# Reading a minibinder's interface with a DUF1819 protein

The target is a DUF1819 domain-containing protein from Methanobrevibacter, possibly a single domain of it.

Target sequence: MKYSAGIMSHSFWYLETKNTAEYLAEDISKKELMELSLTENIYQVDSERRARELTNVCYRRLNGFSNDLLIYLSTCDQNSGKLLVLISILRNDKLFFEFMHEVFREHIILGNYTIKDSDLDIFFMNKSNQSEVIENWKDTTLRKVKTNYKNFLIEADLLEKEEGNYKIILPFVDFKLKELLTQNNLTPFLNAISGGI

The starting design, an 87-residue minibinder: MDLFSSSALTEAQVQQYVQQILSQGLSSDEARERLRQFLRALRARHRQDDRRDQRRGRGSSSRDRRRRNYLYYYLFLETADAVRALR

Modelled complex:
């Protein structure tokens, strides 16, 4: 998996991803899902281009989840669903997962529940030194990616903005969610958001 | 549908509806579509129950909502498994 800036143009899309899980649990193919998107506007967007984008992103987030995990997402409480949607995003975004594992999780392990903008700046500087892909990003691209990391974590209730800093909120992880994540080989993502080993 | 009465749904009732659909001699495609419709009906019931809890001003605890979500999880899983078995 290569580093990508694709997150800069995406929203969290909690409801859209949850709705997609409902269709996939009905054993609907990607082709059938795309037809529903374009003919019935199931994502409720203004253009065919946006409908195709949402279909592709939401399908990619959930592709490879077991049926049990898809059903869980479609039936669970909002807090658990947001954590699972975040995990689906991290599974498809190498750099964002590395931020969670190397910065967010490390803060929790060390008992530091404050993330500063400088923590993001240092992370991206280090990754830029190791990757020409990231080094070649425009400043506007880098800024949008940094902003969306913070926005997605706030949306997932893992960060809260406080006076120019971000406070880490430890998630409550439902026992069933933990069980299903383990069965799907997603324990590294669970550990990344919760500070687990 | 009796499925949508005010009484609580049970796993036995869902199993009965699934078995009724499977026993009707339908083609696999027809049976799958009937089971998908039933799954959508279960989801509508789940959303209705969620709206009623919100209107009660949170009279029910978060544990009660979690238990209901687990019930629906198992009801959905059984129905979805039946859909996949007809592939």

The site spans three largely helical stretches of the target. One carries acidic E22, E26 and D27; another carries N67, D68, I71 and T75; the last carries D174 and K176. The binder's helix 2 mainly faces the first, and helix 3 mainly the other two.

Every structure and outcome here is a model's prediction, untested by experiment. Each variant is built on, and compared with, the best design so far, called the working design.

## 1. R47K

Binder R47, in helix 2, forms a salt bridge with target E22. With R47K on the binder, predicted affinity increases. K47 keeps the bridge, so either positive side chain seems to suit this carboxylate, and the contacts do not explain lysine's advantage. R47K joins the working design.

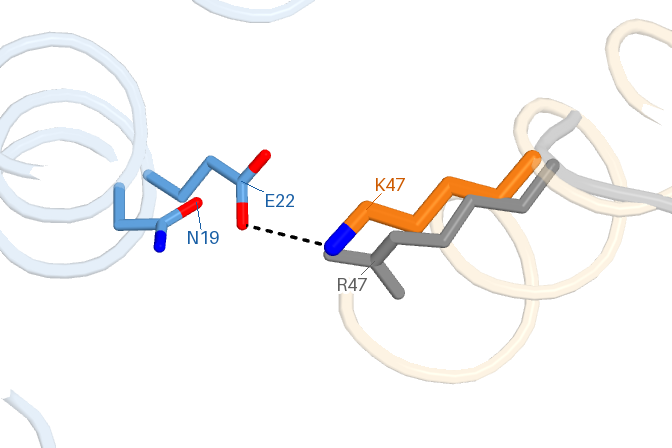
R47K beside target N19 and E22, with the old side chain gray, the new one orange and target residues blue. Only one of the repeated predictions is pictured each time, with dashes for its possible hydrogen bonds; the text goes by what most predictions agree on, which may be fewer bonds.

## 2. M1P

Binder M1, in the N-terminal loop, has no lasting contact with the target. When you put M1P into the binder, predicted affinity holds. Proline makes no contact either, which probably explains the indifference. M1 stays.

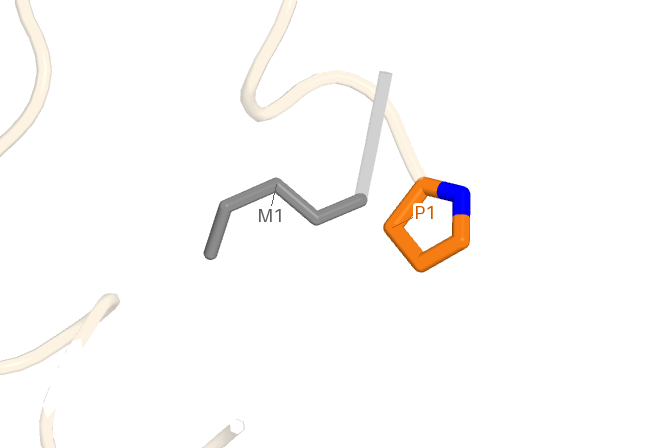
M1P, with no target residue near enough to draw.

## 3. Y72Q

Binder Y72, in helix 3, only grazes target T75. In terms of predicted binding, Y72Q makes the binder far inferior to the working design. Q72 makes no steady contact. Binder L77 and A80 gain contacts around target N67, while H46 loses its packing on T75 and R84 its packing on D27 and N67. A long polar side chain may unsettle the helices here, though so small a direct loss hardly explains the drop. The replacement is discarded.

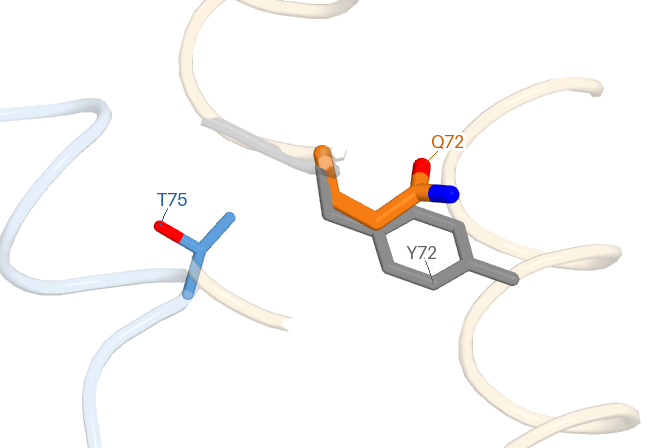
Y72Q near target T75.

## 4. R87Y

Binder R87, the last residue, lies against target D27 and forms a salt bridge with it. Now, when it comes to R87Y, modelled binding gets worse. Y87 leaves the target, and binder R32 and R36 also lose links to D27. A neutral ring probably cannot substitute for a cation beside this aspartate. R87 stays.

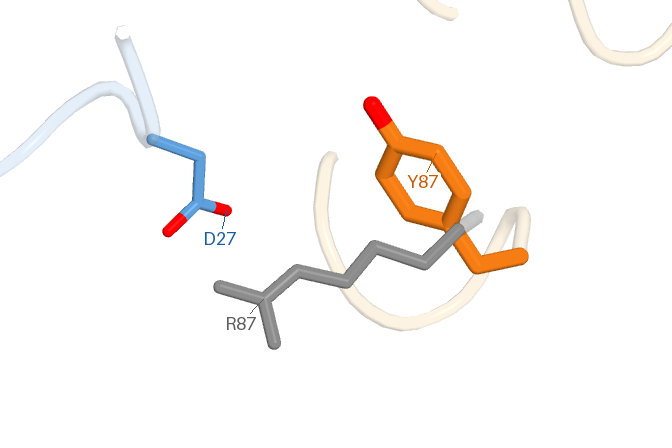
R87Y near target D27.

## 5. R36Y

Binder R36, in helix 2, hydrogen-bonds to the backbone of target E26 and D27. With R36Y, predicted affinity decreases sharply, and the model cannot place the binder reliably. Arginine offers backbone carbonyls several hydrogen-bond donors on a flexible arm, which a rigid tyrosine probably cannot reproduce. R36 is kept.

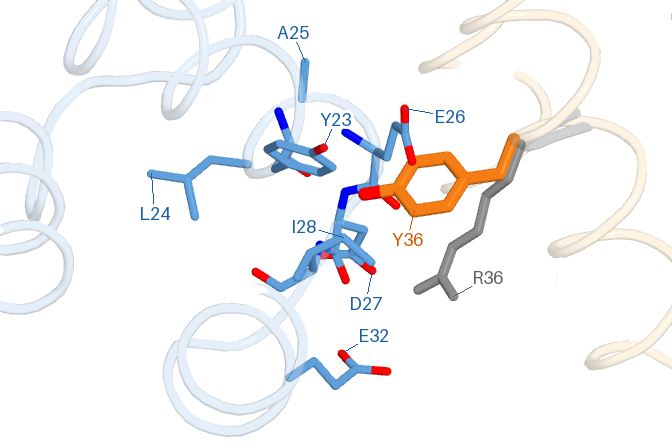
R36Y overlaid on the working design's pose, near target residues including E26 and D27.

## 6. H46F, Y74H and R84Q

Binder H46, in helix 2, rests on target T75. In helix 3, Y74 hydrogen-bonds to target K176, while R84 pairs with D27 and hydrogen-bonds to N67 and the L24 and A25 backbone. When you put H46F, Y74H and R84Q into the binder, predicted affinity falls steeply.

F46 still rests on T75, but H74 loses K176 and Q84 keeps only the N67 bond. Losing polar links at both ends of the site is a plausible cause, though the three effects cannot be separated here. None is kept.

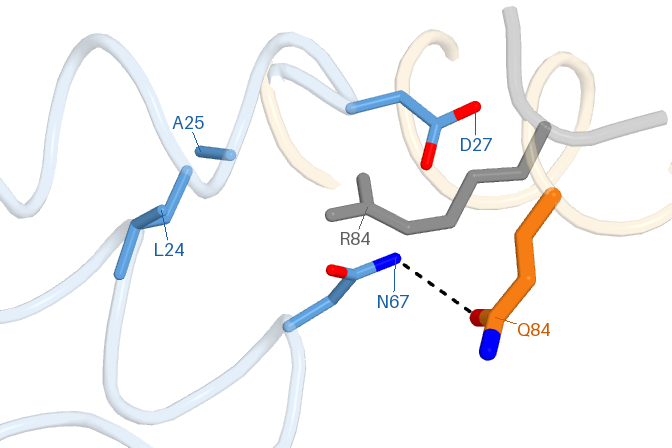
R84Q near target L24, A25, D27 and N67.

## 7. R84K

This variant changes only binder R84, which links target D27, N67 and the L24 and A25 backbone. In terms of predicted binding, R84K leaves the binder inferior to the working design. K84 merely brushes D27 and N67. Charge alone seems insufficient: arginine's broad guanidinium group can engage several partners that lysine's shorter reach may miss. R84 stays.

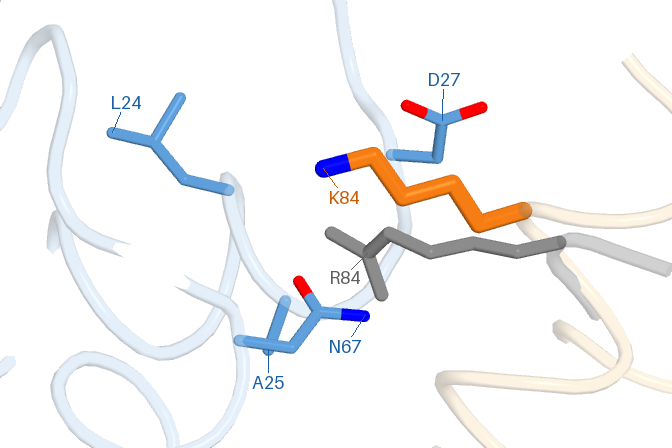
R84K near target L24, A25, D27 and N67.

## 8. H46F

Binder H46, which rests on target T75, is now replaced on its own. When it comes to H46F, modelled binding gets worse. F46 keeps that packing, while the distant R84 loses some contacts. Phenylalanine cannot hydrogen-bond through its ring, which may matter beside a threonine, but the contacts give no clear explanation. H46 is retained.

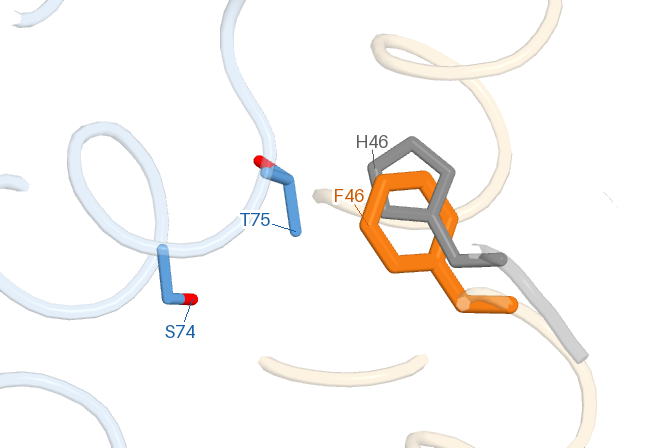
H46F near target S74 and T75.

## 9. R32Q, Y74I and D81H

Binder R32, in helix 2, forms a salt bridge with target D27. Y74 hydrogen-bonds to target K176, and D81, in helix 3, lightly touches N67. With R32Q, Y74I and D81H, predicted affinity decreases greatly, and no dependable binding arrangement emerges. Removing both a charge and a hydroxyl could account for this, but no single replacement can be blamed. All three are dropped.

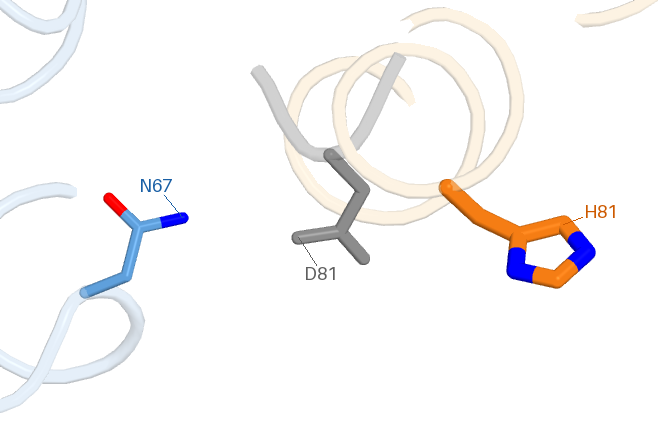
D81H overlaid on the working design's pose, near target N67.

## 10. Y70F

Binder Y70, in helix 3, lies against target D174 and K176 and hydrogen-bonds to D174. When you put Y70F into the binder, predicted affinity plunges, and the binder's position becomes uncertain. Phenylalanine differs only in lacking the hydroxyl, so that group's bond to D174 is probably an important anchor. Y70 stays.

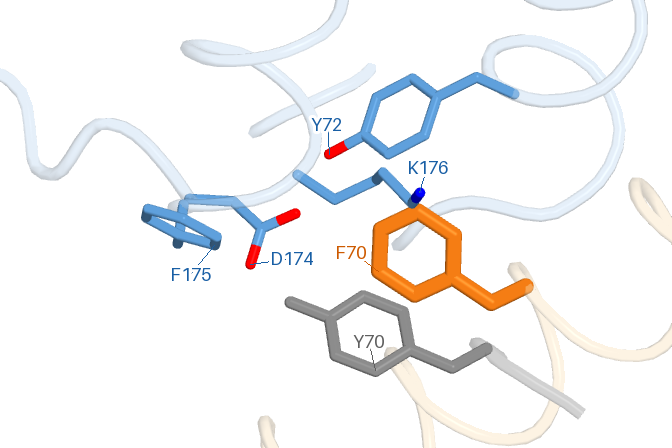
Y70F overlaid on the working design's pose, near target Y72, D174, F175 and K176.

## 11. R32G, A80D and R84Y

Binder R32 and R84 both pair with target D27, while A80, in helix 3, skims target A25, N67 and I71. In terms of predicted binding, R32G, A80D and R84Y make the binder far inferior, with no trustworthy placement. Together they remove two cations and add an anion near an acidic patch, and glycine may weaken helix 2. Any of these could contribute, and none is carried forward.

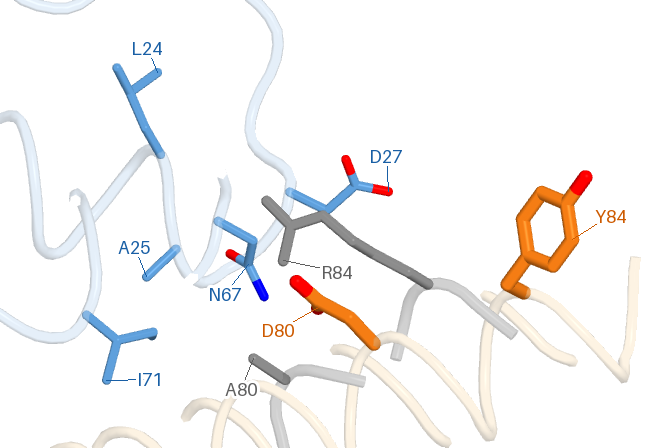
R84Y and A80D overlaid on the working design's pose, near target L24, A25, D27, N67 and I71.

## 12. Y72A, F76M and D81N

All three positions lie in binder helix 3. Y72 grazes target T75, F76 sits against I71 and T75, and D81 lightly touches N67. Now, when it comes to Y72A, F76M and D81N, modelled binding gets much better.

A72 packs against T75, M76 keeps both of phenylalanine's partners, and N81 hydrogen-bonds to N67. Binder H46 gains a bond to the T75 backbone, although R43 and R84 give up some contacts. Smaller or more flexible side chains may let the helix sit closer, and N81 removes a negative charge facing an acidic target. The credit belongs to the group, but a ring at binder position 72 is evidently dispensable, so variant 3 may reflect a problem with glutamine itself. All three join the working design.

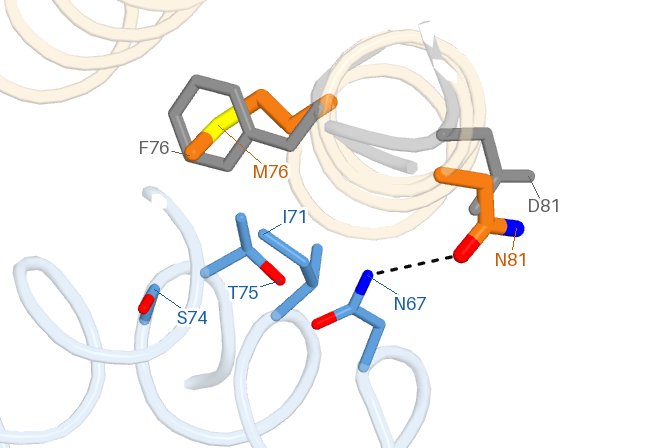
F76M and D81N near target N67, I71, S74 and T75.

## 13. S23D, L39Y and R84K

Binder S23, in helix 1, makes no regular target contact. L39, in helix 2, leans on target E26, and R84 engages D27 and N67. With S23D, L39Y and R84K, predicted affinity decreases.

D23 stays clear of the target. Y39 touches A25, E26 and I71 and hydrogen-bonds to the E22 backbone, but binder R43 loses its salt bridge with E22, and K84 again barely reaches its partners. R84K was unfavorable alone and may explain the decline, leaving Y39's worth unknown. The working design is unchanged.

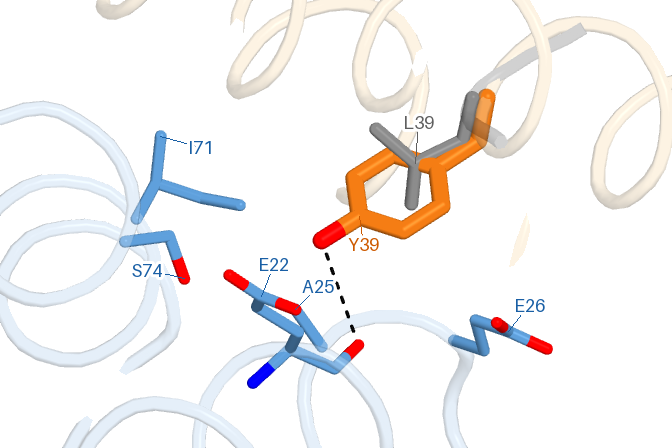
L39Y near target E22, A25, E26, I71 and S74.

## 14. S62K

Binder S62, in helix 3, has no persistent target contact. When you put S62K into the binder, predicted affinity holds. K62 finds no partner either, suggesting that extra positive charge offers little away from the target's carboxylates. S62 stays.

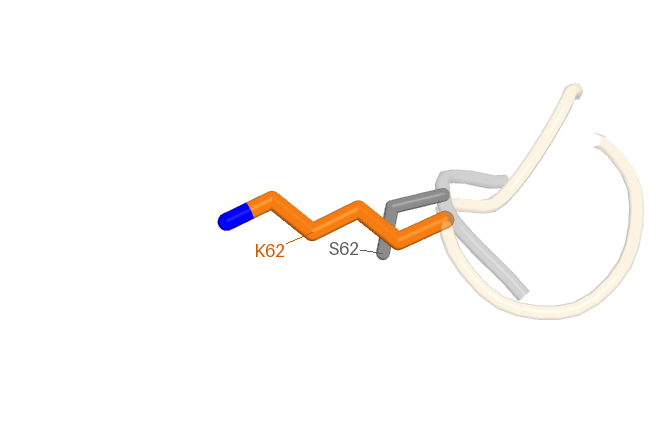
S62K, with no target residue within drawing range.

## 15. R36F, Y73N and M76W

Binder R36 bonds to the target's E26 and D27 backbone. In helix 3, Y73 nestles against target D68, I71, Y72 and L180, and M76 covers I71 and T75. In terms of predicted binding, R36F, Y73N and M76W make the binder far inferior, and the model settles on no convincing complex. A ring at position 36 was already damaging alone; shrinking Y73 and enlarging M76 may also spoil the packing. All three are rejected.

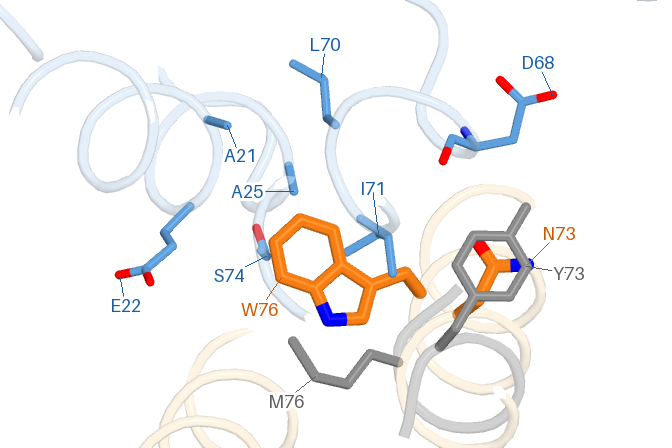
M76W and Y73N overlaid on the working design's pose, near target residues including D68, I71 and S74.

## The resulting design

The best design carries R47K, Y72A, F76M and D81N. Its predicted binding is far better than the start's, and its interface is modelled with confidence.

Final sequence: MDLFSSSALTEAQVQQYVQQILSQGLSSDEARERLRQFLRALRARHKQDDRRDQRRGRGSSSRDRRRRNYLAYYLMLETANAVRALR

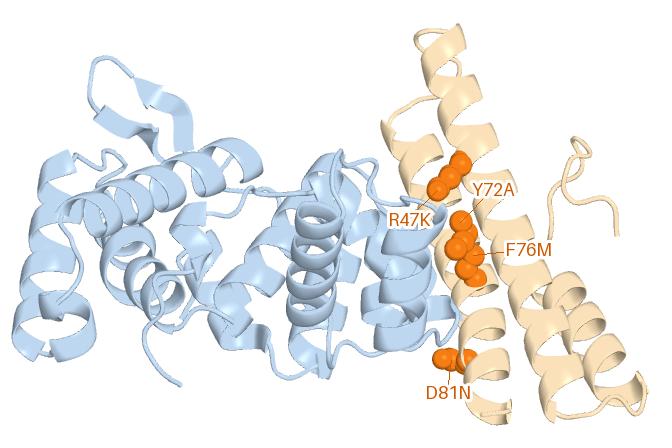
The whole final complex, with the target pale blue, the binder pale orange and side chains that differ from the start as orange spheres.

## What this target wants

The predictions favor positive side chains along the target's E22, E26 and D27. Binder R32, R36, R40, R43, K47, R84 and R87 supply them. Single replacements support arginine at 36, 84 and 87, and lysine at 47.

Over target I71 and T75, they favor compact or flexible nonpolar residues, with binder A72 and M76 supported jointly with N81, which bonds to target N67. Binder Y73 and L77 extend this packing, though neither was changed alone. Histidine is preferred to phenylalanine at binder position 46. At the far edge, binder Y70 appears to need its hydroxyl for target D174, while Y74 bonds to K176.

The predictions argue against aromatic rings at binder positions 36 and 87, lysine at 84, glutamine at 72 and phenylalanine at 70. The replacements at positions 1 and 62, away from the interface, offer no predicted gain.